Substitutions in a minibinder against a streptococcal lipoate protein ligase domain

The starting design was a 91-residue minibinder of helices and strands, with no confidently predicted position on its target, a lipoate protein ligase C-terminal domain-containing protein from Streptococcus. All structures and outcomes described here were computed, and no affinity was measured.

Target sequence: ITSYIKTEKSVIESIKIYGDFFGIGDVSDIEKLLVGTRNEYVDVLEKLKTIDTTHYFSRMTTEEVAKAIVA

Starting binder: NSHKLFGGGYLIIAASKSMSKEKLDKLAKIAAEAYKEAETEEEFLELTEEKLEDEDVKKLLSEEEIEKFREKVKELVEKREIGPIVVINLN

The predicted pose of the binder on its target:
């Protein structure tokens, strides 16, 4: 065991995304994907890697999107 | 100068561990509307505060929920974190 159990980060229960530089995807897909995910970079990134995020955020890498969400 | 900071694409991300989808949607929409109207970070805060006084907001959200949102936006402005991507984490 390399670390003690960490209990402090919240789970995303709701998330809303607005903006005007989206790709052709419906951002509600991202909103639905992330509900129930721990608001941690690794957890969010793993969820986002299950899809092609450039379909939704055409000028961002998946890692950049994950960083933005957990900031 | 300030127009270039708000003139390109933007992204408003609002998240909460406790607010209902309906409440969060109302707050995120307010932030998005304020963002589109503002030319500066200070104006973004001012417009957000003005929009939070709407009767529909007060009917839907408690004073505590509104204050939490307002303080988060104020924090972002004070830290100069209002750019093309704005994350409003209410957890």
């Amino acid at each position: 065991i390399t670390s003690y159990i960490k209990t402090e980060k919240s789970v995303i229960e709701s998330i809303k995304i607005y903006g005007d530089f989206f790709g052709i995807g419906d951002v509600s897909d991202i909103e639905k994907l992330l509900v129930g995910t721990r608001n941690e970079y690794v957890d969010v990134l793993e969820k986002l890697k299950t899809i092609d995020t450039t379909h939704y955020f055409s000028r961002m890498t998946t890692e950049e999107v994950a960083k933005a969400i957990v900031a | 100068n300030s127009h270039k900071l708000f003139g390109g694409g933007y992204l408003i991300i609002a998240a909460s561990k406790s607010m209902s989808k309906e409440k969060l949607d109302k707050l995120a929409k307010i932030a998005a509307e304020a963002y589109k109207e503002a030319e500066t970070e200070e104006e973004f805060l001012e417009l957000t505060e003005e929009k939070l006084e709407d009767e529909d907001v007060k009917k839907l959200l408690s004073e505590e929920e509104i204050e939490k949102f307002r303080e988060k936006v104020k924090e972002l402005v004070e830290k100069r974190e209002i750019g093309p991507i704005v994350v409003i984490n209410l957890n």

Each step altered the parent sequence, meaning the best binder so far. While the parent lacked a reliable pose, its residues had no assignable contacts.

The first step combined I12V in the binder's first strand, A28L in its first helix and P84Y in a loop. Predicted affinity was lower. The variant also lacked a reliable pose, so contacts could not explain why.

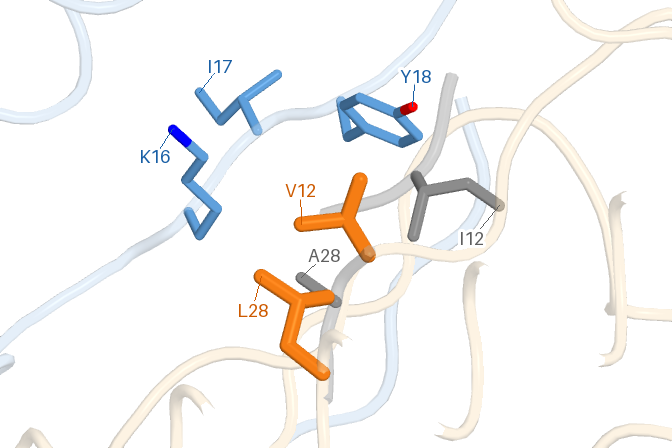
I12V and A28L near target Lys16, Ile17 and Tyr18, with old side chains gray, new ones orange and target residues blue. Only one of the repeated predictions is pictured each time, with dashes for its possible hydrogen bonds; a bond that most other predictions lack is treated as absent in the text.

The second step made I12G, I13T and A15V, all in the first strand. It came out behind in the prediction, still without a settled position. Glycine generally destabilizes strands, which may have contributed.

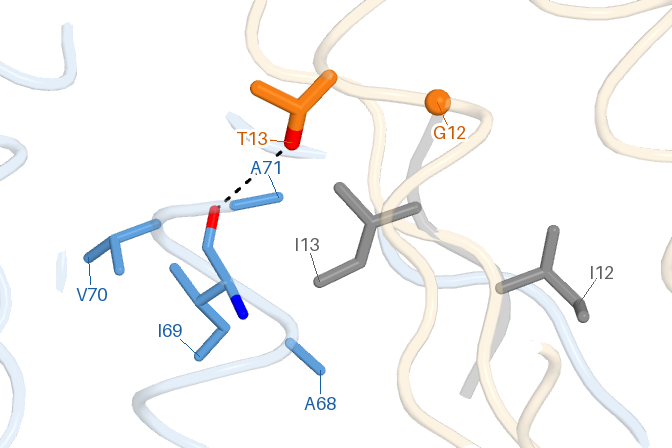
I12G and I13T with target Ala68, Ile69, Val70 and Ala71, the two binders superposed.

Next, I12L was paired with L24R in the first helix. The pair was predicted to weaken binding, and no dependable interface emerged to suggest a cause.

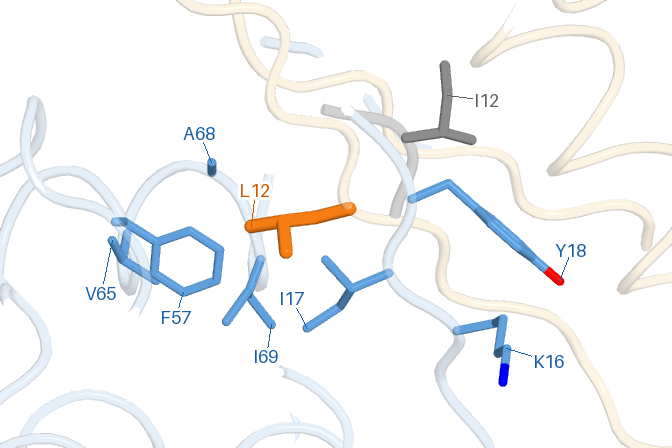
I12L with target residues including Ile17, Tyr18, Phe57 and Ile69.

The fourth step removed a charge and added a hydroxyl in the first helix, through D25N and A28S. This was expected to reduce affinity, and the placement remained uncertain.

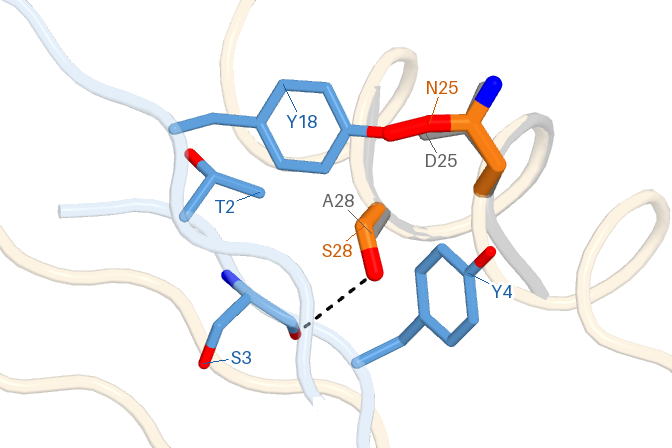
D25N and A28S with target Thr2, Ser3, Tyr4 and Tyr18, the two binders superposed.

The fifth step turned to the second strand with I85T and V87F. Predicted affinity was essentially unchanged, and the pose stayed unresolved.

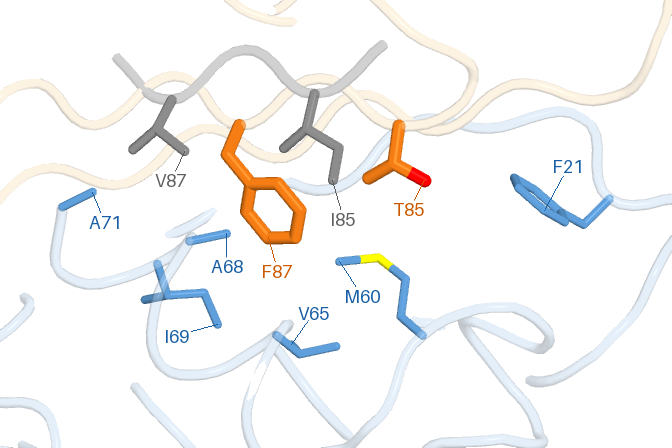
I85T and V87F with target residues including Phe21, Met60 and Ala68.

The sixth step joined the loop substitution Y10H to I13V and K29I. The variant was predicted to diminish binding, again with no trustworthy contacts to interpret.

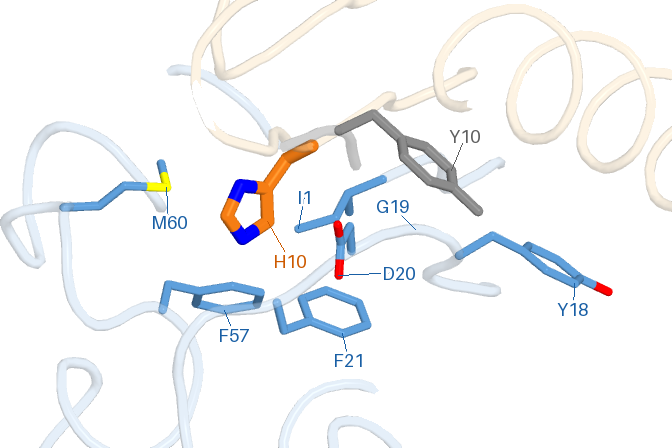
Y10H with target residues including Asp20, Phe21 and Phe57.

Y10H returned in the seventh step, with S20A in another loop. The prediction was about level with the parent and gave no firm pose. The starting design remained the parent.

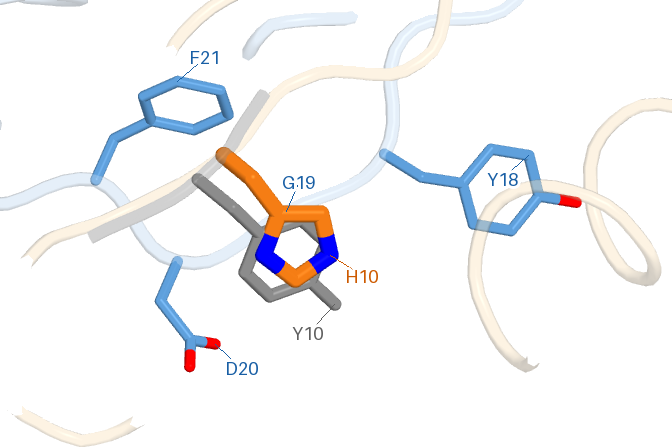
Y10H with target Tyr18, Gly19, Asp20 and Phe21.

The eighth step made K21S in the first helix and I85M in the second strand. It was predicted to strengthen binding and became the parent sequence. A confident pose appeared, with Ser21 hydrogen bonding to target Lys16 and Met85 packing against target Met60 and Ala68. Removing a positive charge near Lys16 may have eased repulsion, and flexible methionine may have suited the nonpolar patch, but neither was tested alone. The binder's first strand lay along the target's, joined by backbone hydrogen bonds.

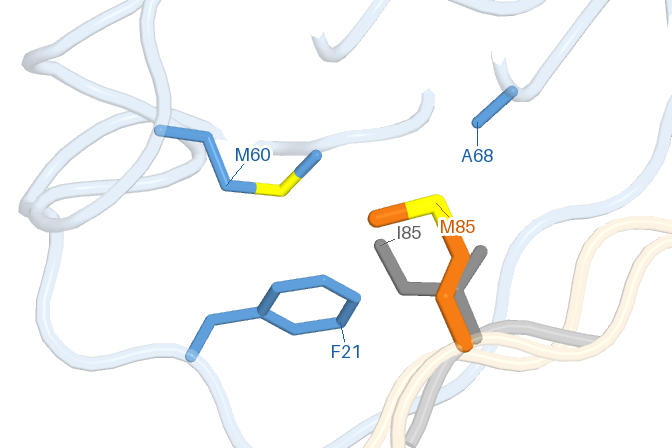
I85M with target Phe21, Met60 and Ala68.

The ninth step made I13L, A14V and S21A. Binder Ile13 had packed against target Ile15, Ile17 and Ile69, while the Ala14 backbone and Ser21 had both hydrogen bonded to target Lys16. Predicted affinity fell, and the pose became unreliable. Leucine's different branching may have fitted the isoleucine cluster poorly, and Ala21 had no hydroxyl to offer, though the effects could not be separated.

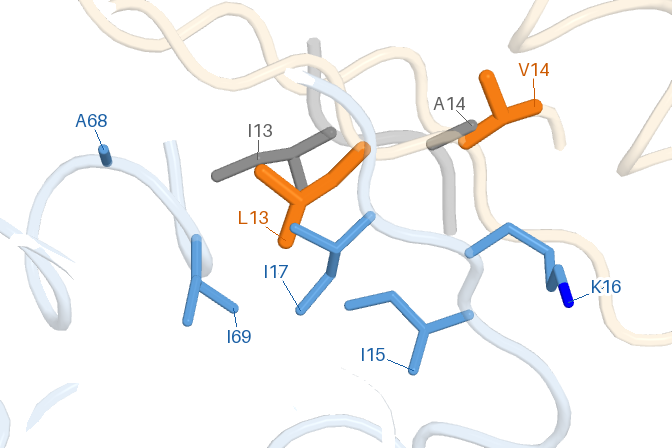
I13L and A14V with target Ile15, Lys16, Ile17, Ala68 and Ile69.

The tenth step enlarged two binder residues with I12Y and A28L. Both had met target Tyr18, Ile12 by backbone hydrogen bonding and Ala28 by packing. The variant came out behind in the prediction and had no secure pose. Crowding around the tyrosine ring was one possible reason.

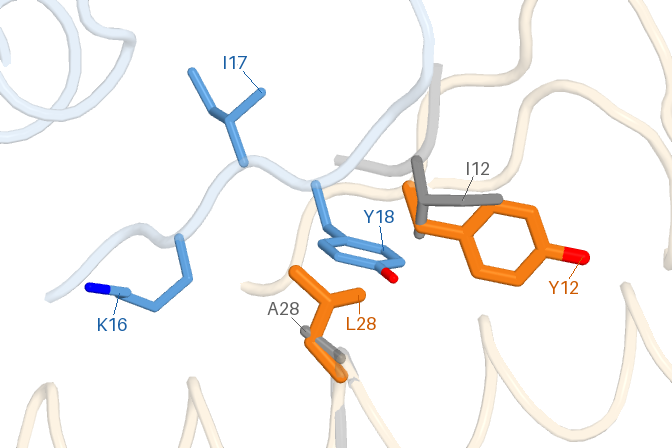
I12Y and A28L with target Lys16, Ile17 and Tyr18.

The eleventh step made D25W, K29L and N89M. Asp25 had packed on target Lys16 and hydrogen bonded to target Tyr18, Lys29 had rested on that same tyrosine, and Asn89 had grazed target Asn39 and Ile69 to Ala71. Predicted binding hardly changed, and the parent was kept. The binder shifted, with Trp25 retaining only the Lys16 contact, Leu29 making no steady contact and Met89 reaching target Ile12. Binder Tyr10 left target Asp20 for Tyr56 and Phe57, so gains and losses may have cancelled.

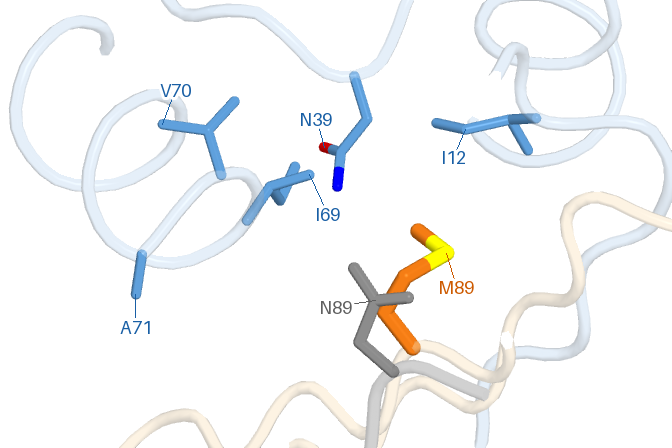
N89M with target Ile12, Asn39, Ile69, Val70 and Ala71.

The twelfth step combined A14V, K74R and V87T. Ala14 had paired with the backbone of target Lys16, Lys74 in the fourth helix had made no steady contact, and Val87 had packed on target Ala68. The combination was expected to enhance affinity greatly, and it became the parent sequence. Thr87 hydrogen bonded to the backbone of target Ala68 and packed on Ala71, while Val14 kept the strand pairing and Arg74 stayed out of the interface. Binder Ile13 gained the Ala68 contact that Met85 lost, and binder Lys17 reached target Ser10.

Threonine resembles valine in shape but adds a hydroxyl, plausibly useful beside an exposed backbone group. Valine's preference for strands may also have helped at position 14, although it had not rescued the ninth step. No substitution could be credited alone.

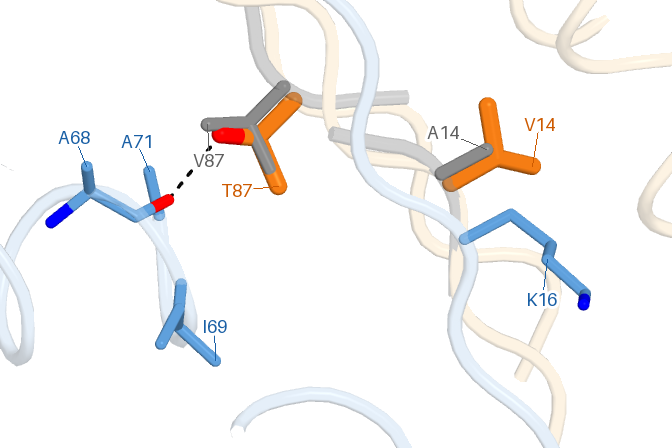
V87T and A14V with target Lys16, Ala68, Ile69 and Ala71.

The thirteenth step made I12Q and I13P. Binder Ile12 had paired with the backbone of target Tyr18, and Ile13 had packed among target Ile15, Ile17, Ala68 and Ile69. Predicted affinity was far lower, and no credible pose remained. Proline lacks a backbone amide hydrogen and distorts strands, so it probably disturbed both pairing and packing.

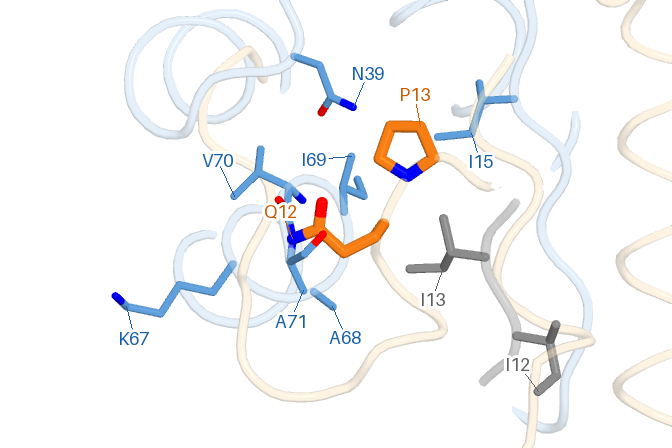
I12Q and I13P with target residues including Ile15, Ala68 and Ile69, the two binders superposed.

The fourteenth step made I12V, D25Q and K29R, replacing three residues that all touched target Tyr18, with Asp25 also packing on target Lys16. These chemically modest changes were predicted to weaken binding sharply. The binder shifted and all three new residues only brushed the target. Backbone bonds from binder position 12 to Tyr18 and from binder Tyr10 to target Asp20 were lost. Met85 gained target Phe57, Val65 and Ala68, which apparently could not compensate for the disrupted pairing.

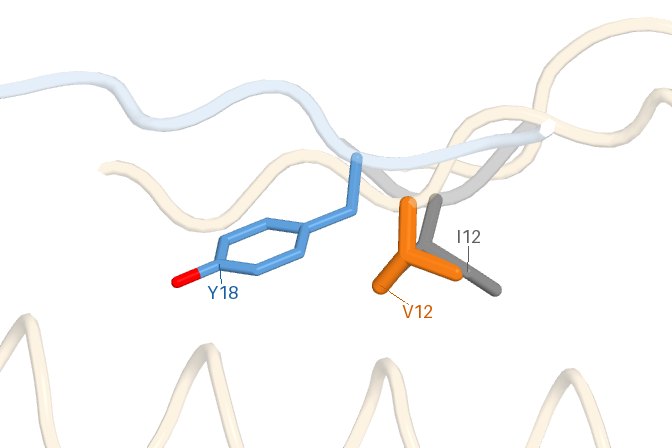
I12V with target Tyr18.

The fifteenth step made A15S, L24V and N89S. Ala15 had packed on target Ile15, Leu24 had covered target Ser14, Ile15 and Lys16, and Asn89 had by then hydrogen bonded to target Asn39. The variant came out ahead in the prediction and became the parent sequence. Ser15 and Val24 kept the same partners, Ser89 barely reached the target, and Ser21 lost its bond to target Lys16. The contacts did not explain the gain, but they suggested that the lost hydrogen bonds were dispensable.

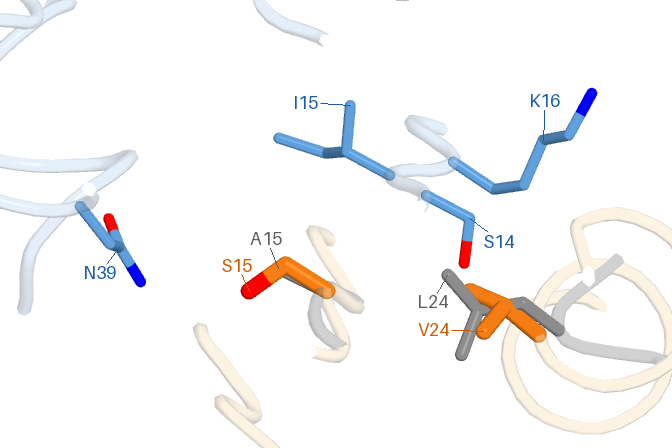
L24V and A15S with target Ser14, Ile15, Lys16 and Asn39.

The sixteenth step made G9N and E71N. Gly9, in a loop, had skimmed target Asp20 and Phe21, and Glu71 in the fourth helix had had no steady partner. Predicted affinity stayed much the same, and neither substitution was retained. Asn9 packed on both target residues and hydrogen bonded to Asp20, Asn71 remained unengaged, and Met85 lost target Met60. That loss may have offset the new bonds, which might also have done little more than replace bonds to water.

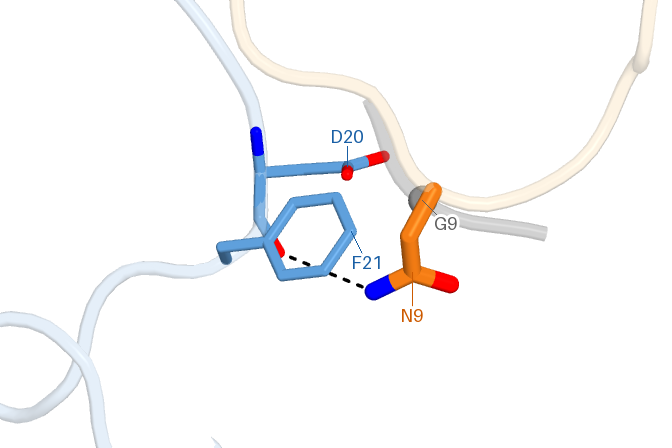
G9N with target Asp20 and Phe21.

The seventeenth step made S20Y and D25Y. Ser20 had lightly touched target Ser14, and Asp25 had still engaged target Lys16 and Tyr18. The pair was predicted to diminish binding severely, and the pose was no longer reliable. Losing an acid beside Lys16 may have mattered, but Trp25 had been tolerated in another combination, so neither charge nor bulk at position 25 was a sufficient explanation.

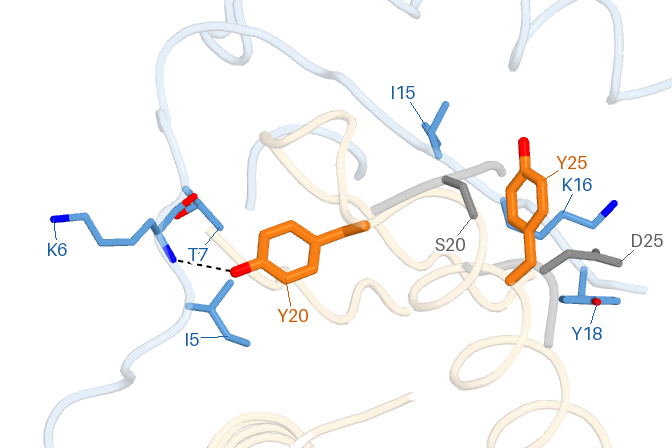
S20Y and D25Y with target residues including Ile15, Lys16 and Tyr18.

The best design was therefore that of the fifteenth step, carrying A14V, A15S, K21S, L24V, K74R, I85M, V87T and N89S. It came out far ahead of the start in the prediction, with a confidently modelled interface.

Final binder: NSHKLFGGGYLIIVSSKSMSSEKVDKLAKIAAEAYKEAETEEEFLELTEEKLEDEDVKKLLSEEEIEKFREKVRELVEKREIGPMVTISLN

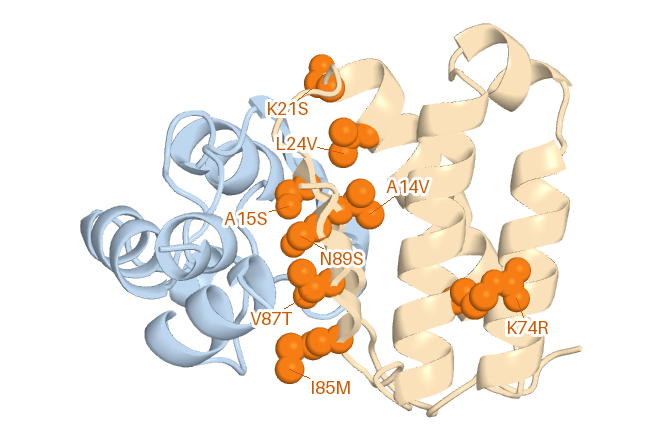
The final complex, with the target pale blue, the binder pale orange and side chains that differ from the start as orange spheres.

The predictions favored a binder that paired with the target's exposed strand, through the backbones of binder Tyr10, Ile12, Val14 and Ser16 against target Asp20, Tyr18, Lys16 and Glu13 with Ser14, respectively. Nonpolar side chains filled in alongside, with binder Leu11 on target Ile17, Phe57 and Met60, and binder Ile13 among target Ile15, Ile17, Ala68 and Ile69. On the first helix, the favored set was a nonpolar residue at 24 over target Ser14 to Lys16, Asp25 between target Lys16 and Tyr18, and small Ala28 and Ala32 with the long Lys29 side chain against that tyrosine. The second strand did best with flexible methionine at 85 beside target Met60 and hydroxyl-bearing threonine at 87 beside the backbone of target Ala68.

The predictions argued most consistently against replacing binder Ile12 or Ile13, since every variant that did so fell behind, although always with other changes present. They also discouraged proline in the pairing strand and bulk at position 28, and gave little reason to pursue extra hydrogen bonds at the rim of the interface.